The starting design is a nanobody that lies across the N-terminal stretch of a CBS domain-containing protein and reaches onto a strand from late in that chain.

Target: MKVKEIMKQPFVTEKDLSLQEVAKIMSTKDIGSLIFTKNDEIKGIVTDSDLIKHFGSKAKMSQIMAKNVITIAPDENLDGALKLMKKKEIKRLPIIQDGKLVGIITMTDIMANAEELEEDFLLDN

Starting nanobody: DVQLVESGGGLVQPGGSLRLSCAASESDFSLLYMAWYRQGPGEQRELVAVITPRGTTVYADSVKGRFTISRDNAKNMVYLLMSNLRPEDTAVYYCNRPNGGPWGQGTQVTVSS

Backbone model:
């Protein structure tokens, strides 16, 4: 099973929002991250952990966001995505095709499909 | 809530073409990622294609080069142009956001001689 088969719509902004605005969007949409993009190219990501770390800050998201965003191609397998998440200690991967953001996959999404992959995935340990 | 109404299915011979339509009632349609899925008899629902708001597309390997997803943001429509159809393309086709829900009733495509 490939990541493109279970990917979801990422939540993005092209505006350099304040952390308060980011928190409001993430709370309103019940999401754990917001991706900063320009012309569909990722420039950074802010997570709920980043918001907690910078609680009370007046910074804009561009000042605190992770700019070296780890991504994956849509044709990659789910086990490859999990290995990358484990190696980099991250819970979500933006999906990039030809430099453009086309989706997002989370560890939760993969684990929800783990019954179909459990035998092969577990044997890779 | 968004309502999605699929249409354009039917019976077609192998090698034929068909265009599916999806009407969306969402006022923010131009901001949505949209997708087509299909479910064959006794199978799980599988991705066919995704289209981003700006028109970037992703296809399942089984349909690359044969199917084209497109959108008309002015009409709140998503389309799937299916060419060179094969018996294995027989399924109920659904549109939605990528792995979104709830699912509509879909539109049946049957490829048979």

The structures and binding outcomes here are all predictions, with no affinity measurements behind them. Numbering runs sequentially along each chain, not by an antibody scheme.

In CDR1, Tyr33 rests on the target's Gln9, Pro10 and Val102 and hydrogen-bonds to its Leu101 backbone. CDR2 covers the target's Met7 and Val102, with Arg54 reaching out to the target's Glu14 and Asp40. In CDR3, Pro98 and Asn99 lie against the target's Lys8, while framework Asp61 pairs with the target's Lys2 and Lys4. This design is the initial running best.

The first design combines Tyr33 to Arg, Tyr59 to Lys, Pro98 to Arg and Asn99 to Arg. Under these swaps, interaction with the target is predicted to be strongly disfavoured. No reliable binding arrangement emerges. Adding so much positive charge opposite a lysine-rich surface may be the trouble, but no single swap can be blamed.

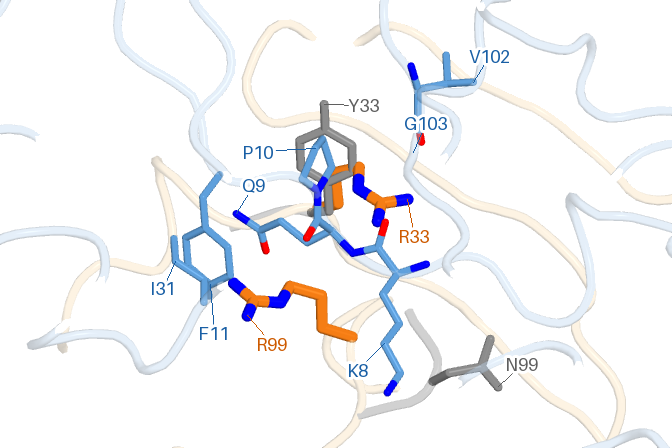
Tyr33 to Arg and Asn99 to Arg, laid onto the earlier pose near the target's Lys8, Gln9, Pro10 and Val102, with old side chains gray, new ones orange and target residues blue. Here and below, any dashes link polar atoms that lie close in one sampled model; the description keeps to bonds found in a majority of the models.

Tyr59 to Trp, placed alone in the running best, shifts predicted binding sharply for the worse. Again the complex has no dependable pose. This CDR2 tyrosine bonds to the target's Lys4 only through its backbone, which tryptophan shares, so the contacts do not explain the result.

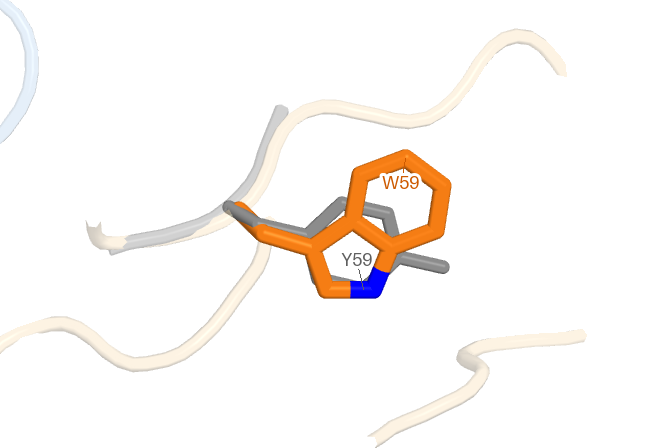
Tyr59 to Trp, laid onto the earlier pose, with no target residue close enough to draw.

With Thr56 to Arg in CDR2, binding is expected to stay about level with the running best. Threonine touches the target's Val102, whereas arginine forms a salt bridge with its Asp40 and lies against its like-charged Lys100. The binder's Tyr33 also loses its bond to the target's Leu101. Gains and costs seem to cancel, and the swap is not kept.

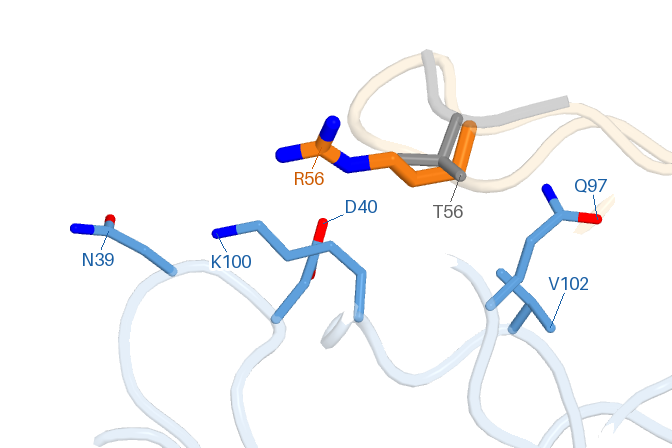
Thr56 to Arg among the target's Asp40, Gln97, Lys100 and Val102.

The complex bearing Tyr33 to Phe is predicted to be looser than with the running best. The ring still sits on the target's Gln9, Pro10 and Val102, but without a hydroxyl it cannot bond to the Leu101 backbone. Elsewhere, the binder's Arg54 loses its salt bridge to the target's Asp40. The hydroxyl plausibly helps hold the ring in register.

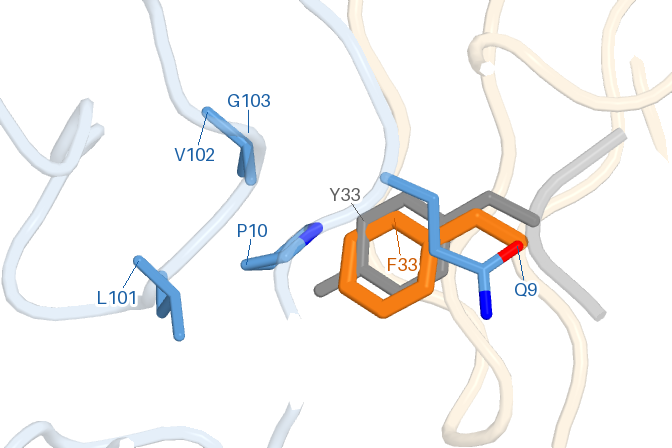
Tyr33 to Phe beside the target's Gln9, Pro10, Leu101 and Val102.

According to the prediction, the Arg54 to Gly variant binds better than the running best. It gives up salt bridges to the target's Glu14 and Asp40, but the glycine backbone now hydrogen-bonds to Asp40, as does the binder's Thr52. Short bonds from a closely fitting CDR2 may be worth more than exposed ion pairs on a flexible side chain. This design becomes the running best.

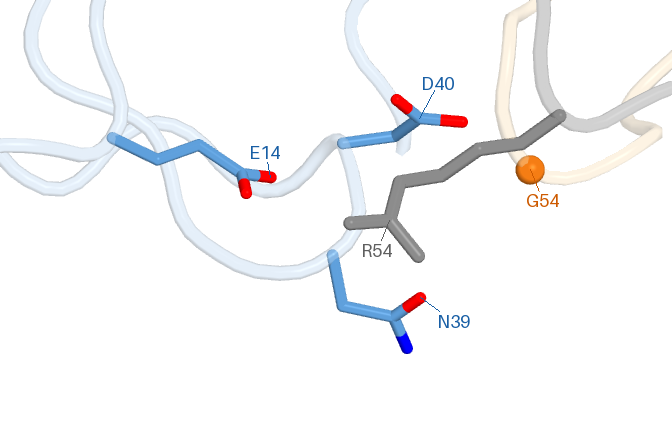
Arg54 to Gly near the target's Glu14, Asn39 and Asp40.

The Thr56 to Leu variant is built on that glycine design, and it is predicted to be the weaker binder. Threonine here touches the target's Lys100, and leucine extends the contact to Asp40 and Val102. However, the binder's Thr52 and Gly54 both lose their bonds to the target's Asp40. A branched hydrocarbon next to that carboxylate probably displaces its polar partners.

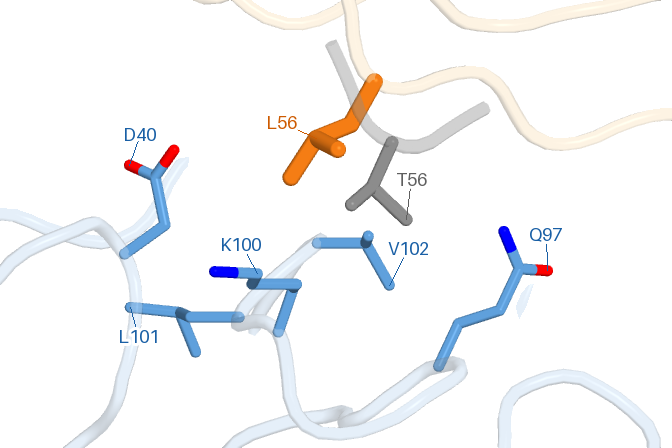
Thr56 to Leu against the target's Asp40, Lys100 and Val102.

Under Asn99 to Asp in CDR3, the modelled interaction is disfavoured. Asparagine hydrogen-bonds to the backbone of the target's Ile6 and Met7, while aspartate merely leans on its Lys8. An amide can donate to backbone carbonyls and a carboxylate cannot, which likely accounts for the loss.

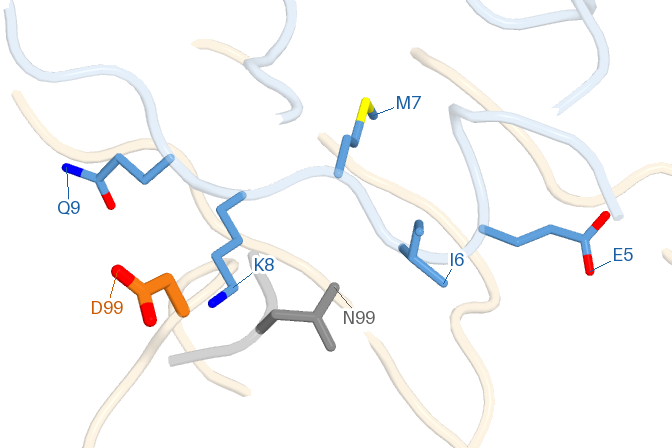
Asn99 to Asp beside the target's Ile6, Met7 and Lys8.

Arg97 to Tyr, also in CDR3, leaves predicted binding roughly where it was. Either side chain only grazes the target's Gln9. The binder's Ala35 and Tyr37 pick up contacts with that glutamine, but its Asn99 lets go of the target's backbone. It looks like an even trade, and arginine stays.

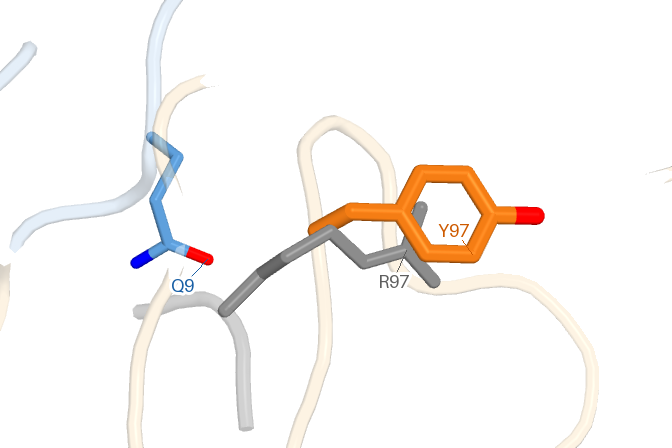
Arg97 to Tyr near the target's Gln9.

Once Pro98 to Tyr is introduced, binding is expected to fall far below the running best. Proline sits on the target's Lys8 and Gln9, with a main-chain hydrogen bond to the latter. Tyrosine reaches the target's Met7 and the backbone of its Val102, but that main-chain bond disappears. So do the binder's Asn99 bonds and its Val50 contact with the target's Met7. The ring seems to find room at its neighbours' expense.

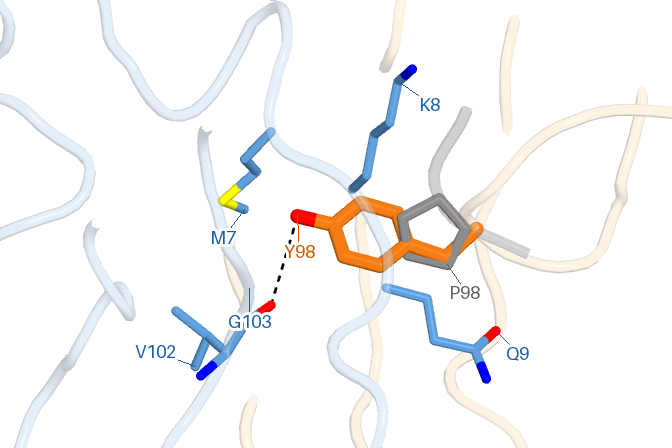
Pro98 to Tyr among the target's Met7, Lys8, Gln9 and Val102.

The complex carrying Gly55 to Glu is predicted to be about as tight as with the running best. This CDR2 glycine only brushes the target's Asp40, and glutamate finds no lasting partner, presumably facing solvent. The swap is left behind.

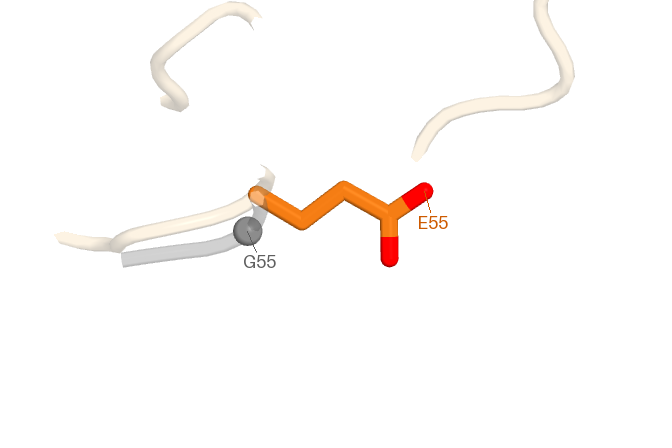
Gly55 to Glu, with no target residue near enough to be shown.

By the prediction, Thr56 to Phe binds the target better than the running best. Where threonine meets only the target's Lys100, the ring spreads over Gln97, Asp98, Lys100 and Val102. The binder's Thr57 loses a backbone bond to the target's Gln97, but the Thr52 and Gly54 bonds to the target's Asp40 survive. Unlike leucine, the flat ring appears to add packing without disturbing that aspartate. This is the new running best.

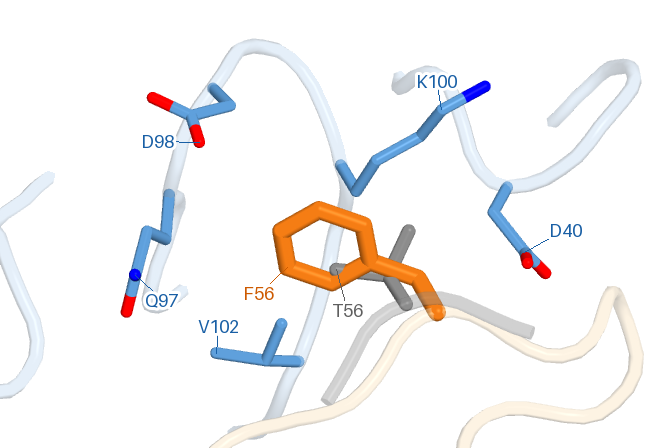
Thr56 to Phe with the target's Asp40, Gln97, Asp98, Lys100 and Val102.

The next design adds Leu32 to Asp, Thr57 to Pro, Pro98 to Thr and Gly100 to Ser, and it is predicted to be the stronger binder. Thr98 contacts the target's Met7 as well as Lys8 and Gln9, and makes a main-chain bond to Gln9. Ser100 bonds to the same glutamine's backbone, where glycine had no steady contact. Asp32 and Pro57 make little or no contact, like the residues they replace. Meanwhile, the binder's Leu31 settles on the target's Val12 and Glu14, and Tyr33 also reaches Val12. The credit cannot be divided, and all four swaps pass into the running best.

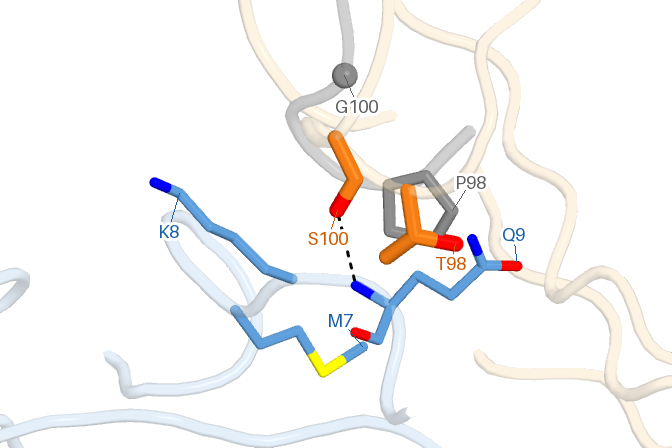
Pro98 to Thr and Gly100 to Ser along the target's Met7, Lys8 and Gln9.

Under Thr98 to Leu, interaction with the target is computed to be less favourable. Leucine touches the same target residues but loses the main-chain bond to Gln9, and CDR1 comes away from the target's Val12 and Glu14. Together with the tyrosine result, this suggests that position 98 needs a compact side chain.

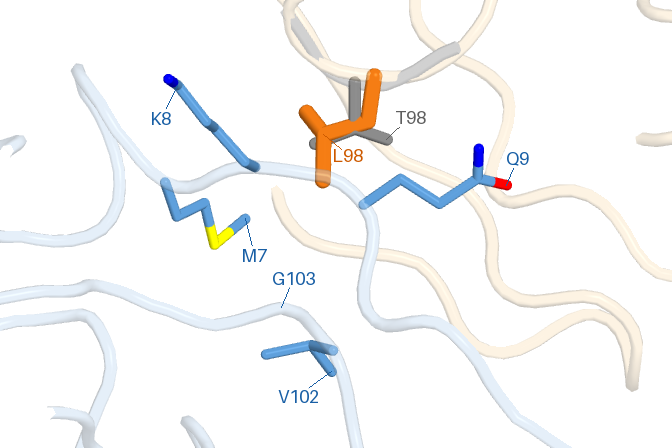
Thr98 to Leu beside the target's Met7, Lys8 and Gln9.

Leu31 to Asp, placed in CDR1 of the running best, shifts predicted binding steeply downward. Leucine lies on the target's Val12 and Glu14, whereas aspartate holds no steady contact. The pose moves, and the binder's Thr98 loses much of its hold. A carboxylate is probably a poor match for both the nonpolar valine and the acidic glutamate.

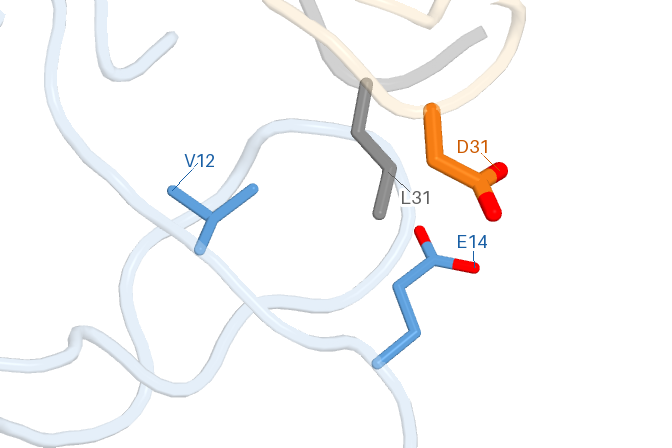
Leu31 to Asp near the target's Val12 and Glu14.

With Tyr33 to Arg, now on its own, binding is expected to drop far below the running best. Tyrosine by this stage touches the target's Gln9, Pro10, Val12, Leu101 and Val102. Arginine bonds to the backbone of the target's Lys8 and Val102 but packs only against Gln9, and the binder's Leu31 loses its contacts. A flexible charged chain seems unable to fill this largely nonpolar site as the ring does.

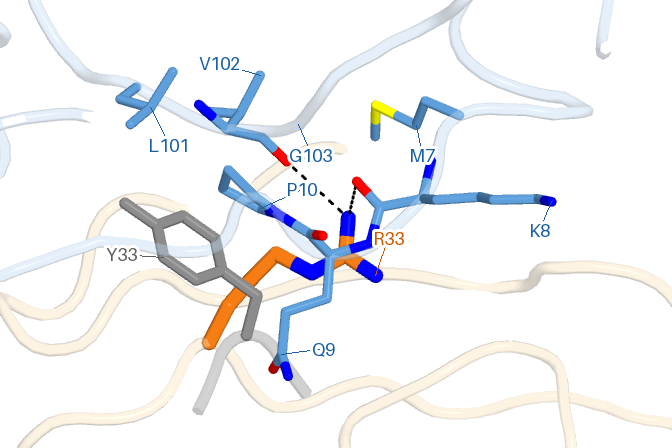
Tyr33 to Arg among the target's Lys8, Gln9, Pro10, Leu101 and Val102.

The complex bearing Tyr33 to Gly is predicted to be much looser than with the running best. Glycine hardly reaches the target's Gln9, the ring's packing and hydrogen bonds are gone, and the binder's Leu31 and Thr98 both shed contacts. The tyrosine appears to support the interface on either side of it.

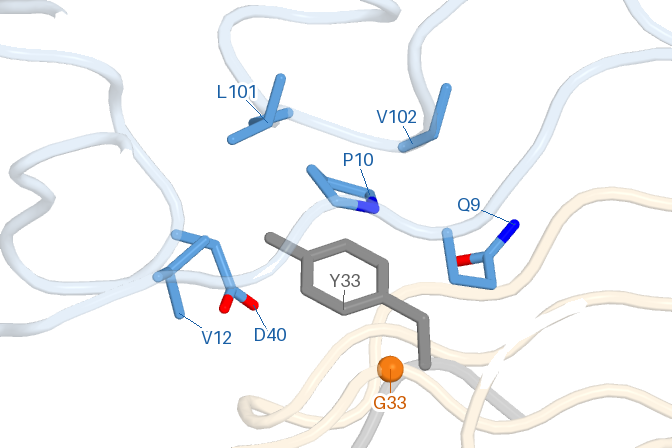
Tyr33 to Gly, with the target's Gln9, Pro10, Val12, Leu101 and Val102.

Another design combines Leu31 to Lys, Pro53 to Ala, Arg97 to Ser and Asn99 to Trp. According to the prediction, it binds far worse than the running best. Trp99 finds the target's Phe11, Ile25 and Lys29, away from the stretch that asparagine was by now only skimming. Lys31 and Ser97 scarcely keep their predecessors' contacts, and position 53 stays marginal. The binder's Tyr33 and Thr98 also lose part of their grip. The new patch apparently fails to compensate, though the swaps cannot be judged separately.

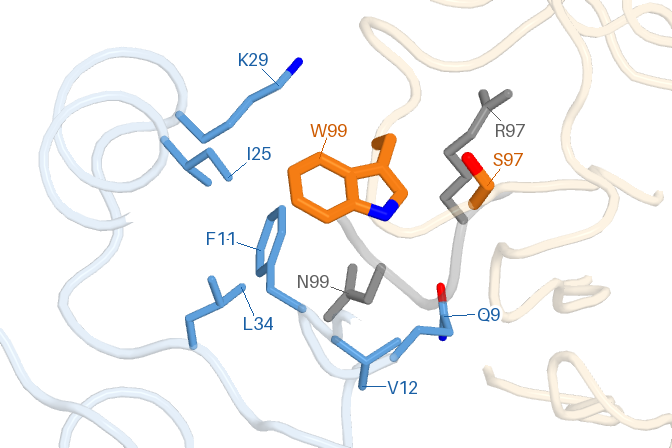
Asn99 to Trp and Arg97 to Ser, with the old binder laid onto the new pose, near the target's Gln9, Phe11, Ile25 and Lys29.

A CDR2 variant with Thr52 to Val, Gly54 to Tyr, Phe56 to Ile and Tyr59 to Phe is built from the running best, and it is predicted to be much the weaker binder. It docks differently, with Val52 on the target's Asp48 and Ile52, and Tyr54 on the target's Asp30, Ile31 and Gly32. Ile56 and Phe59 touch little or nothing. Losing the Asp40 bonds and the Phe56 ring together may leave CDR2 unanchored, but no swap is isolated.

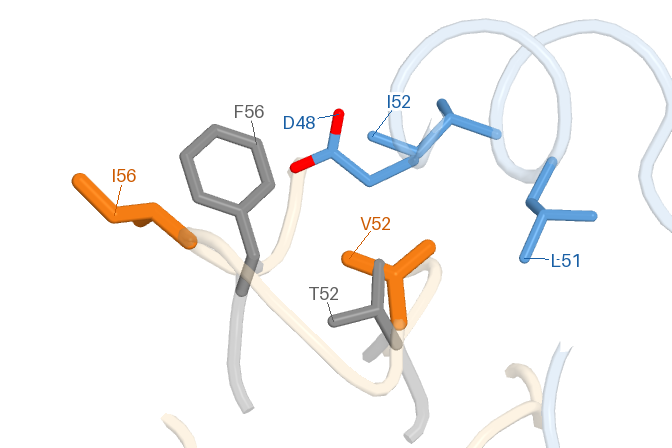
Thr52 to Val and Phe56 to Ile, with the old binder laid onto the new pose, near the target's Asp48, Leu51 and Ile52.

The best design overall carries Leu32 to Asp, Arg54 to Gly, Thr56 to Phe, Thr57 to Pro, Pro98 to Thr and Gly100 to Ser. Its interface is modelled with confidence, and it is predicted to bind far better than the start.

Final nanobody: DVQLVESGGGLVQPGGSLRLSCAASESDFSLDYMAWYRQGPGEQRELVAVITPGGFPVYADSVKGRFTISRDNAKNMVYLLMSNLRPEDTAVYYCNRTNSGPWGQGTQVTVSS

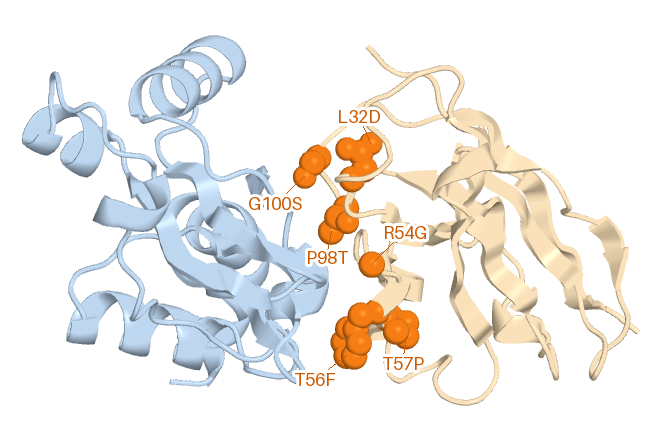
The whole final complex, with the target pale blue, the binder pale orange and side chains that differ from the start as orange spheres.

For this target, the predictions favour a binder centred on Tyr33, whose ring and hydroxyl both seem needed between the target's Gln9–Val12 stretch and its Leu101 and Val102. Beside it, nonpolar Leu31 suits the target's Val12. In CDR2 they favour Thr52 and a small Gly54 bonding to the target's Asp40, with an aromatic ring at 56 over its Lys100 and Val102. In CDR3 they favour a compact residue at 98 that allows main-chain pairing with the target's Gln9. Ser100 adds a bond there, though it is never tested alone, and Asp61 remains paired with the target's Lys2 and Lys4.

They disfavour aspartate at the binder's positions 31 and 99, bulk at 98, leucine at 56, tryptophan at 59 and every replacement tried for Tyr33. Above all, they favour added contact that leaves the hydrogen bonds to the target's Asp40 and its backbone in place.